Target, a bacterial DUF559 domain-containing protein: MKFRRQVPMGPYIVDFVCFEQKIIIELDGGQHQEQIEKDQKRDQFFQNQGYKVLRFWDNEVFQNINGVLEVIRMSCKNKSHVSS

Starting binder, a 125-residue nanobody: QVQLVESGGGSVQAGGSLRLSCAASGTTSSLQMMGWFRQAPGKEREGVAALITVVGVTYYADSVKGRFTVSLDNAKNTVYLQMNSLKPEDTALYYCAASYRIGPNPLNPESYRYWGQGTQVTVSA

The two are predicted to dock like this:
Amino acid sequence: MKFRRQVPMGPYIVDFVCFEQKIIIELDGGQHQEQIEKDQKRDQFFQNQGYKVLRFWDNEVFQNINGVLEVIRMSCKNKSHVSS
Amino acid sequence: QVQLVESGGGSVQAGGSLRLSCAASGTTSSLQMMGWFRQAPGKEREGVAALITVVGVTYYADSVKGRFTVSLDNAKNTVYLQMNSLKPEDTALYYCAASYRIGPNPLNPESYRYWGQGTQVTVSA
């Protein structure tokens, strides 16, 4: 599973994307205000192209990297289970 | 902003079943996590079950594994908690919670910003 960083995709630049699994990972700063309407538009753009968008607080990555990696890993497993 | 409304609580004998519903309204398509929490009188609110909405990954407290199932109906923007083999210790006020970000622990109440009003579940011996 290969993730690329800071990838332009349409009008947006995504923090991380795995093209093979169609997973986008977005990291938001702890002081950043939630921009729910903008997030909804951004997420719909990628969802319409078959991508799943996972959005974490960036301190989650620094404090719980194993938990973040487990969510990502299970996302790939769920795709496998759908086919059976 | 999202608004959450729980329903389906009630009284049931031990060994029985209940299904809780949490209807979400407002800005729902960018939600990342939804979870069920409970609080008995004099106790701290504790995580029961949660899911990562986009990918369907689920989490359960050890005390409910095998008995409770959390699920999401995207068409209705509704999360369910199916509670089977209920025990008197499951008696509590049950809350639905949601977040637009995935937090450190999906079963930790501090990972959630939006909460419903709660629905009471009472399990008689």

The site spans target strands around Asp28 and Lys52 to Trp57, with neighbouring helices. The nanobody's CDR1 loop reaches the helix carrying Ile36 and Gln40, CDR2 lies near Leu54, Met74 and Ser75, and CDR3 runs along Arg55 to Trp57. Numbering is sequential along each chain and follows no antibody scheme.

Every structure and binding outcome here is a prediction, with no affinity measurements behind it. Each trial applies substitutions to the reference, the best binder so far, which is initially the starting design.

## Trial 1

What does p.Gln32Asn + p.Tyr59Phe do? Binder Gln32 hydrogen-bonds to the backbone of target Val53 and Arg55, while binder Tyr59 grazes target Val71.

Result: Predicted binding is weaker, and the complex cannot be placed reliably. The shorter asparagine may fall short of the strand, though the lost tyrosine hydroxyl could also matter.

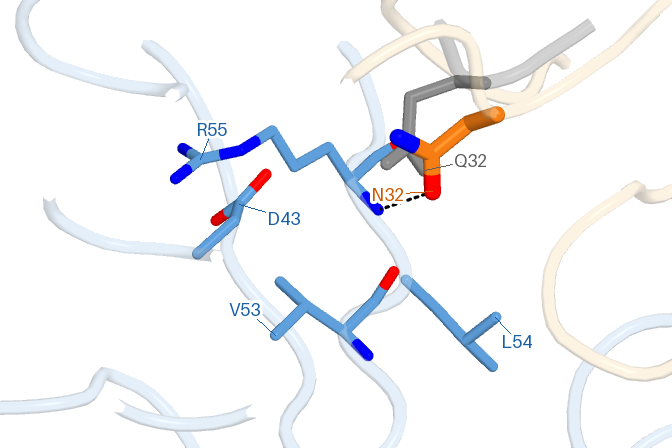
p.Gln32Asn near target Val53, Leu54 and Arg55, with the old side chain gray, the new one orange and target residues blue. Throughout, dashed lines are the polar contacts of just the one model drawn; a bond that most other predictions lack is treated as absent in the text.

## Trial 2

How does p.Gly56Glu + p.Tyr100Ser fare? Binder Gly56 has no lasting contact, and binder Tyr100 rests on target Ile36.

Result: Predicted binding is essentially unchanged. Ser100 still meets target Ile36 and adds a backbone hydrogen bond to target Glu34, while Glu56 brushes target Met74. The ring at 100 seems dispensable.

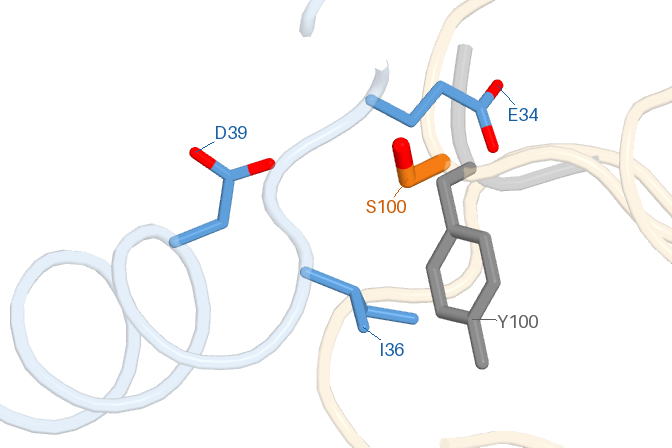
p.Tyr100Ser beside target Glu34, Ile36 and Asp39.

## Trial 3

What follows from p.Arg101Gln + p.Pro104Asp? Binder Arg101 forms salt bridges with target Asp28 and Asp39 and lies along target Arg55, Phe56 and Trp57. Binder Pro104 contacts target Glu60 and Asn64.

Result: Predicted binding stays about level. Gln101 keeps the packing and hydrogen-bonds to target Asp28. Asp104 hydrogen-bonds to target Asn64 but brings like charge near Glu60. Losing the salt bridges may be offset by relieving repulsion from target Arg55.

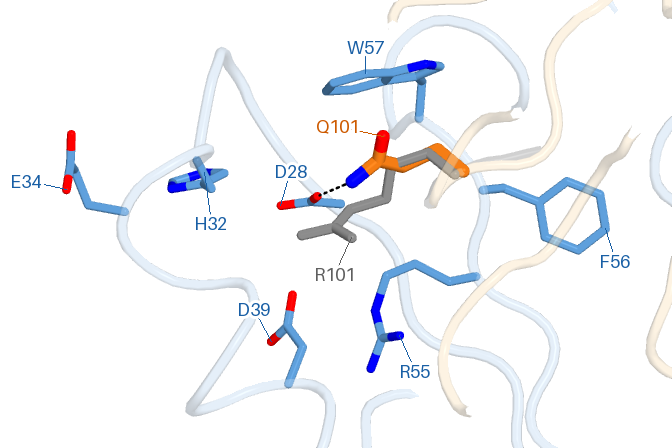
p.Arg101Gln among target Asp28, Asp39, Arg55, Phe56 and Trp57.

## Trial 4

What happens with p.Ser30Trp + p.Gln32Leu? Binder Ser30 sits against target Asp39 and Gln40, and binder Gln32 bonds to the target's strand backbone.

Result: The pair is predicted to impair binding, and no dependable arrangement emerges. Tryptophan may crowd the helix, and branched leucine may fit the strand poorly. Either could be responsible.

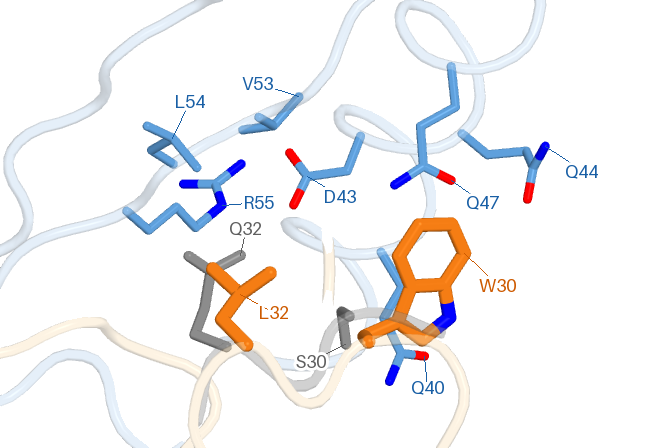
p.Ser30Trp + p.Gln32Leu near target Gln40, Asp43, Val53 and Arg55.

## Trial 5

What is the effect of p.Arg101Leu + p.Arg113Leu? Binder Arg101 pairs with target Asp28 and Asp39, and both arginines touch target Trp57.

Result: Predicted binding hardly moves. Leu101 retains the packing on target Asp28 and Arg55 to Trp57, and Leu113 shifts to target Gln31. Binder Ile102 gains a backbone hydrogen bond with target Trp57. Neither positive charge appears essential.

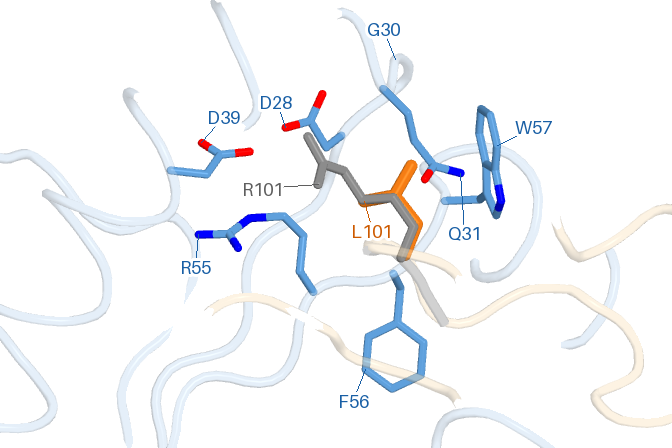
p.Arg101Leu among target Asp28, Gln31, Arg55, Phe56 and Trp57.

## Trial 6

Where does p.Gln32Met + p.Gly103His lead? Binder Gln32 both hydrogen-bonds and packs along the target strand, while binder Gly103 skims target Glu60.

Result: Predicted binding is about the same. Met32 loses the hydrogen bonds but lies against target Val53, Leu54 and Arg55, and His103 hydrogen-bonds to target Glu60. A long, unbranched side chain may suffice at 32, unless the histidine masks a loss.

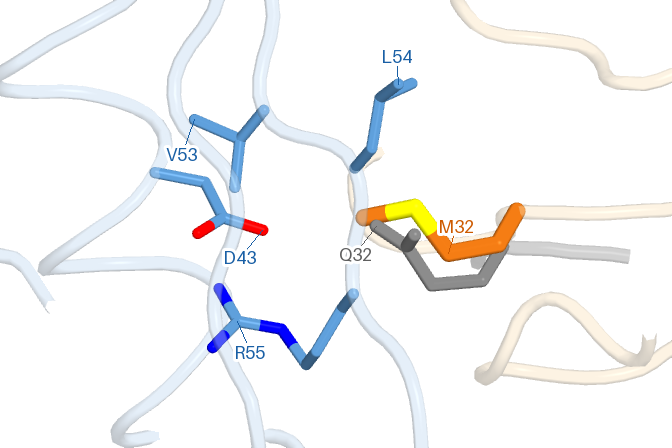
p.Gln32Met along target Val53, Leu54 and Arg55.

## Trial 7

How does p.Arg101Tyr + p.Ile102Tyr compare? Binder Arg101 spans target Asp28 to Trp57. Binder Ile102 packs on target Leu54 to Phe56 and pairs backbone to backbone with Arg55.

Result: Predicted binding is far weaker, with no trustworthy model of the complex. Two adjacent tyrosines may be too bulky for CDR3 to lie along the strand.

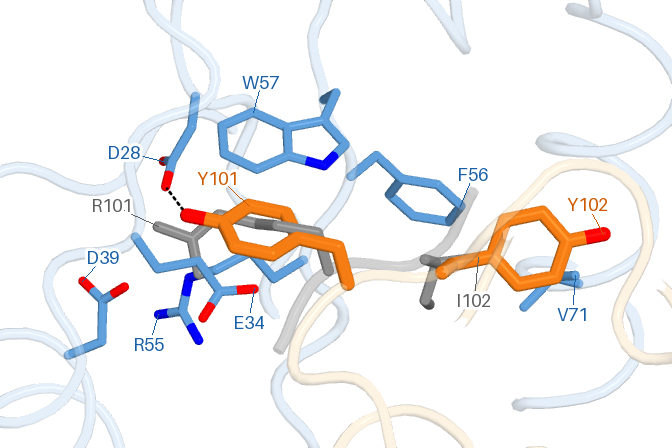
p.Arg101Tyr + p.Ile102Tyr near target Asp28, Arg55, Phe56, Trp57 and Val71.

## Trial 8

What comes of p.Gln32Ser + p.Val57Tyr? Binder Gln32 reaches the backbone of target Val53 and Arg55, and binder Val57 leans on target Met74.

Result: Predicted binding is greatly reduced, and the nanobody's position is uncertain. Serine probably lacks the reach of glutamine or methionine, and tyrosine may overfill the space beside target Met74.

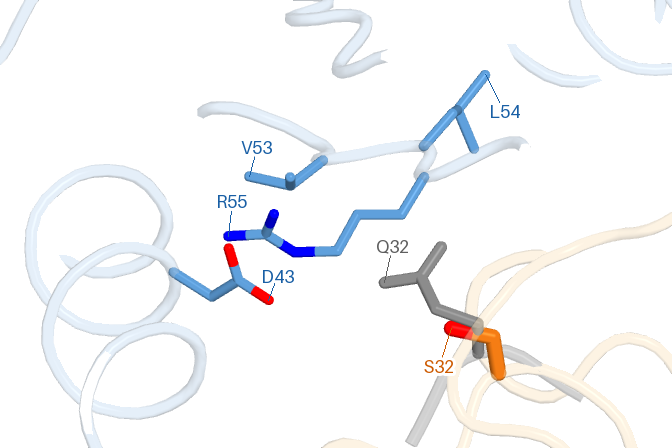
p.Gln32Ser near target Val53, Leu54 and Arg55.

## Trial 9

What does p.Tyr100Leu + p.Arg101Val do? In CDR3, Tyr100 covers target Ile36, and Arg101 supplies salt bridges and strand packing.

Result: Predicted binding is roughly unchanged. Leu100 keeps target Ile36, while Val101 touches only target Asp28 and Arg55. New hydrogen bonds, from binder Ser30 to target Asp43 and binder Ile102 to target Trp57, may compensate.

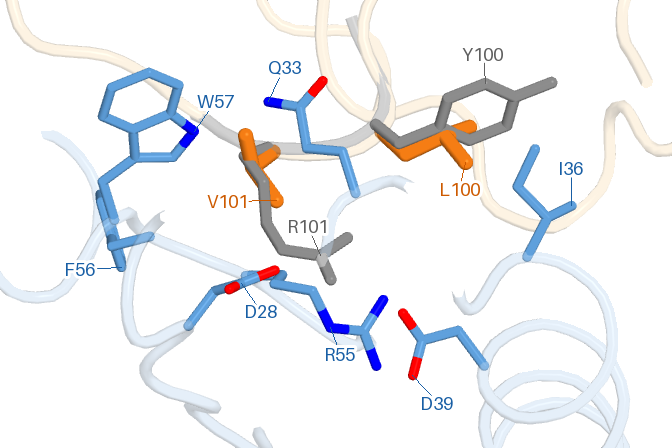
p.Tyr100Leu + p.Arg101Val beside target Asp28, Ile36 and Arg55.

## Trial 10

How does p.Val57Ala + p.Tyr100Lys fare? Binder Val57 and Tyr100 each meet a hydrophobic target residue, Met74 and Ile36 respectively.

Result: This variant is expected to be a much weaker binder, and no clear binding mode appears. Alanine may leave a gap at target Met74, while lysine's charge may suit Ile36 poorly.

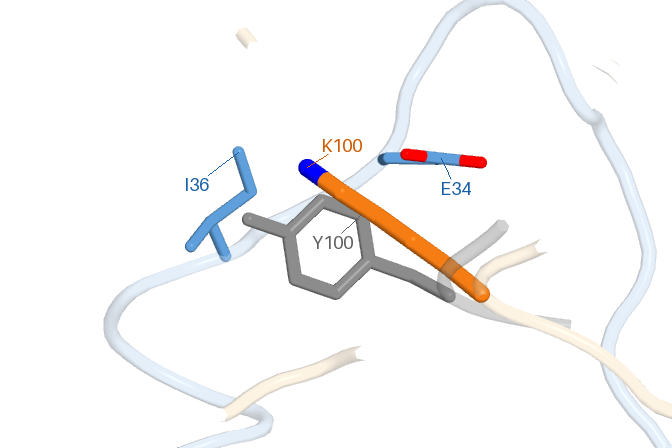
p.Tyr100Lys near target Glu34 and Ile36.

## Trial 11

What happens with p.Arg101His + p.Arg113Lys? Binder Arg101 lies near both the target's aspartates and its like-charged Arg55. Binder Arg113 rests on target Trp57.

Result: Predicted binding is stronger, and this design becomes the reference. His101 hydrogen-bonds to target Asp28 and packs on Arg55, Phe56 and Trp57, while Lys113 has no stable contact. A compact, largely neutral ring may fit well without repelling target Arg55. Glutamine made similar contacts without a gain, however, and histidine's own share is not isolated.

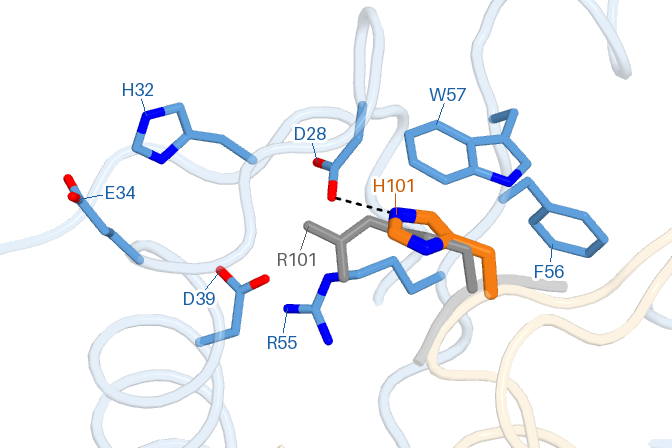
p.Arg101His among target Asp28, Arg55, Phe56 and Trp57.

## Trial 12

What follows from p.Val54Pro + p.Val55Ile? In the new reference, both CDR2 valines touch target Lys52, and binder Val55 also meets target Ser75.

Result: The pair is predicted to improve binding and is carried forward. Pro54 now packs on target Leu54, and Ile55 stays on target Ser75. Proline may stiffen the loop against a hydrophobic surface, though isoleucine could share the credit.

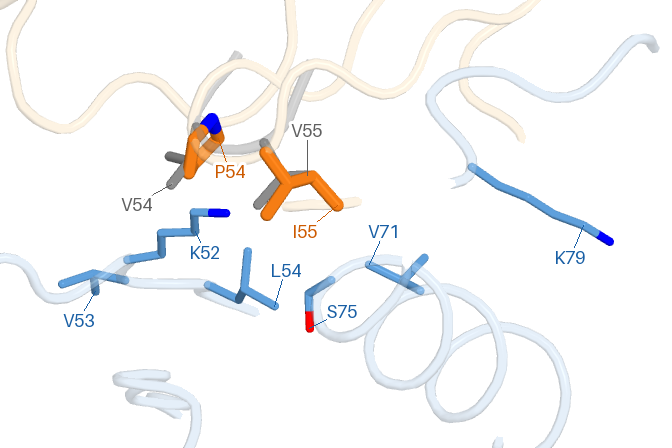
p.Val54Pro + p.Val55Ile near target Lys52, Leu54 and Ser75.

## Trial 13

What is the effect of p.Pro54Phe + p.Thr58Pro? Binder Pro54 sits on target Leu54, while binder Thr58 makes no regular contact.

Result: Predicted binding is reduced. Phe54 leaves target Leu54 for Gln47 and Val53, and Pro58 stays clear of the target. The ring may be too large, or moving the proline may distort CDR2.

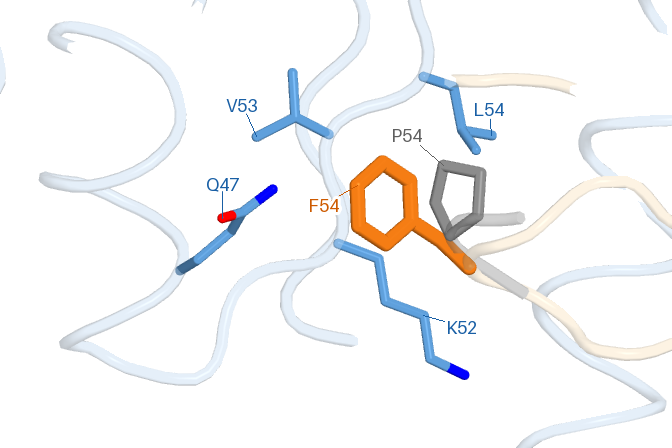
p.Pro54Phe near target Gln47, Val53 and Leu54.

## Trial 14

How does p.Thr27Asp + p.Tyr100Lys compare? Binder Thr27 and Tyr100 both contact target Ile36, and the threonine also meets target Gln40.

Result: These substitutions are predicted to weaken binding. Asp27 keeps only target Gln40, and Lys100 scarcely reaches target Ile36. Binder Thr28 and Ser29 lose their backbone hydrogen bonds to target Gln40. Charged groups seem poor partners for this hydrophobic spot.

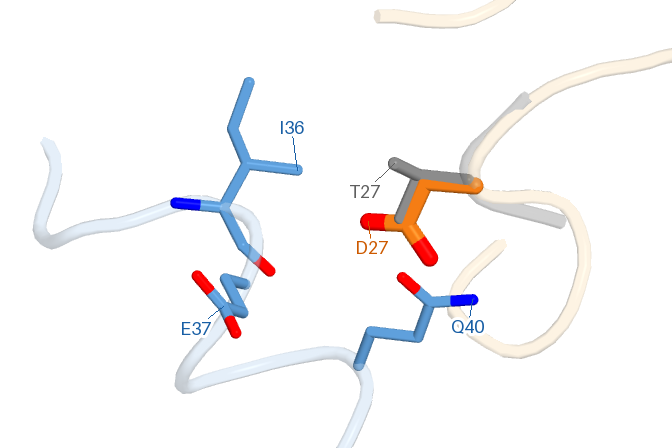
p.Thr27Asp beside target Ile36, Glu37 and Gln40.

## Trial 15

Where does p.Tyr59Ile + p.Tyr100Trp lead? Binder Tyr59 lightly touches target Val71 and Met74, and binder Tyr100 lies on target Ile36.

Result: Predicted binding is weaker. Ile59 loses touch with the target. Trp100 holds target Ile36, but binder Thr27 slips off it, and binder Thr28 and Ser29 lose their bonds to target Gln40. The larger ring may displace CDR1.

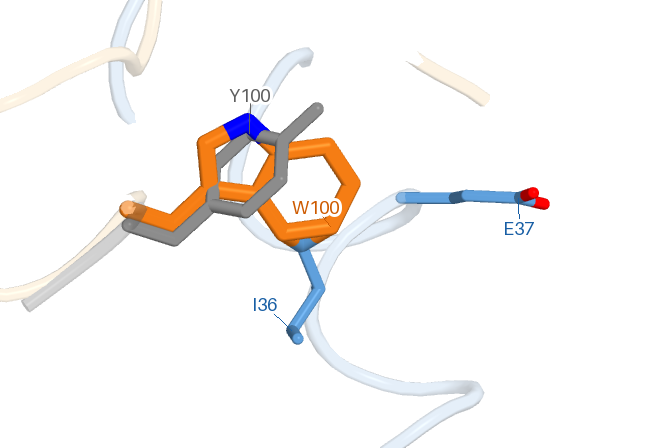
p.Tyr100Trp beside target Ile36 and Glu37.

## Trial 16

What comes of p.Ile55Met + p.Tyr100Gly? Binder Ile55 packs against target Ser75, and binder Tyr100 against target Ile36.

Result: Predicted binding holds about steady, so the reference stands. Met55 touches target Lys52 and Ser75, and Gly100 makes a backbone hydrogen bond to target Glu34. Binder Val2 moves onto target Ile36, perhaps replacing the ring, while CDR1 loses bonds to target Gln40.

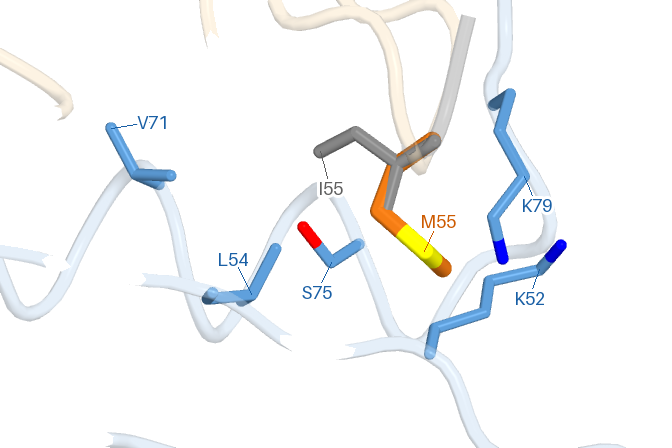
p.Ile55Met near target Lys52, Leu54 and Ser75.

## Trial 17

What does p.Pro54Leu + p.Thr58Tyr do? Binder Pro54 contacts target Leu54, and binder Thr58 has no consistent partner.

Result: The variant is expected to be a weaker binder. The new leucine packs on target Val53 and Leu54, and Tyr58 pairs its backbone with target Val82. These added contacts do not explain the drop, which may reflect the loss of proline's rigidity.

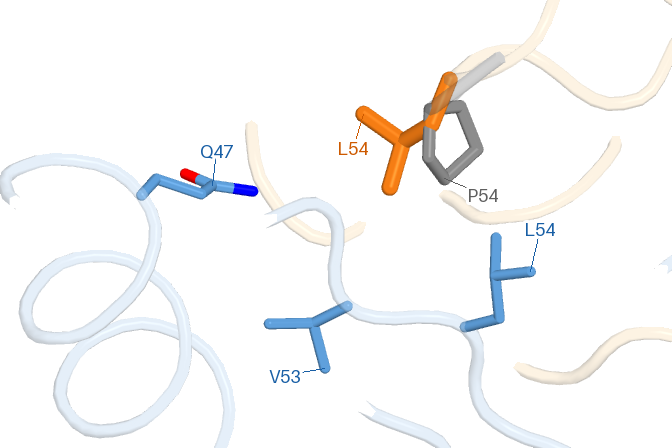
p.Pro54Leu beside target Gln47, Val53 and Leu54.

## Trial 18

How does p.Thr28Val + p.Tyr100Phe fare? Binder Thr28 bonds through its backbone to target Gln40, and binder Tyr100 rests on target Ile36.

Result: Removing the two hydroxyls is predicted to impair binding. Both contacts persist, and binder Ser30 even gains hydrogen bonds to target Asp39, Gln40 and Asp43. The contacts leave this outcome unexplained.

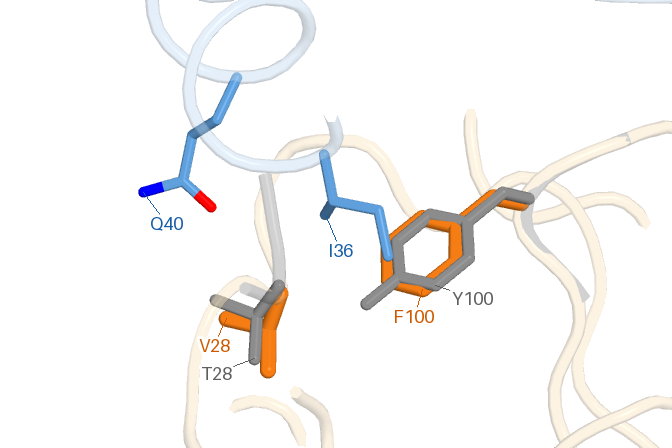
p.Thr28Val + p.Tyr100Phe near target Ile36 and Gln40.

## Trial 19

What happens with p.Ser29Asn + p.Gly103Ser? Binder Ser29 hydrogen-bonds to target Gln40, Gln44 and Gln47, while binder Gly103 just brushes target Glu60.

Result: Predicted binding is improved, and the pair is kept. Asn29 gives up target Gln44 but bonds to Gln47 and the backbone of Gln40. Binder Ser30 gains bonds to target Asp39 and Asp43. Ser103 still only grazes target Glu60, although binder Pro104 now meets target Gly67. The amide probably suits this polar helix, but the serine may contribute too.

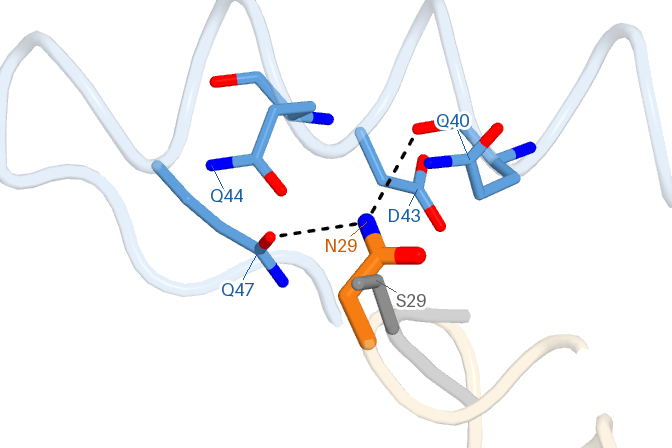
p.Ser29Asn along target Gln40, Asp43, Gln44 and Gln47.

## What the target wants

The best design carries p.Ser29Asn + p.Val54Pro + p.Val55Ile + p.Arg101His + p.Gly103Ser + p.Arg113Lys. Its predicted binding is far stronger than that of the starting design, and its interface is modelled with moderate confidence.

Final sequence: QVQLVESGGGSVQAGGSLRLSCAASGTTNSLQMMGWFRQAPGKEREGVAALITPIGVTYYADSVKGRFTVSLDNAKNTVYLQMNSLKPEDTALYYCAASYHISPNPLNPESYKYWGQGTQVTVSA

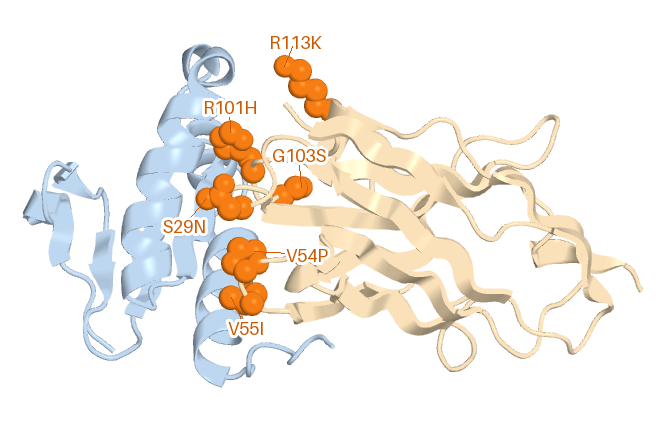
The final complex, with the target pale blue, the binder pale orange and side chains that differ from the start as orange spheres.

Because substitutions came in pairs, preferences at single positions remain inferences. Along the target's central strand, the predictions favor a long, unbranched residue at binder position 32, with glutamine able to bond to the backbone. They also favor keeping binder Ile102 paired with target Arg55, and histidine at 101 to bond with target Asp28 while packing on Arg55 to Trp57. Salt bridges there appear unnecessary.

On the target helix from Asp39 to Gln47, the predictions favor small polar binder residues, Asn29 and Ser30, with Thr27 covering target Ile36. In CDR2 they favor compact hydrophobic side chains: Pro54 on target Leu54, Ile55 on target Ser75 and Val57 on target Met74. Binder position 100 tolerates tyrosine, leucine, serine or glycine.

The changes to avoid, each seen in a pair with weaker predicted binding, are short or branched residues at binder position 32, charge at 27 or 100, large side chains at 30, 54 or 102, tryptophan or phenylalanine at 100, and alanine or tyrosine at 57.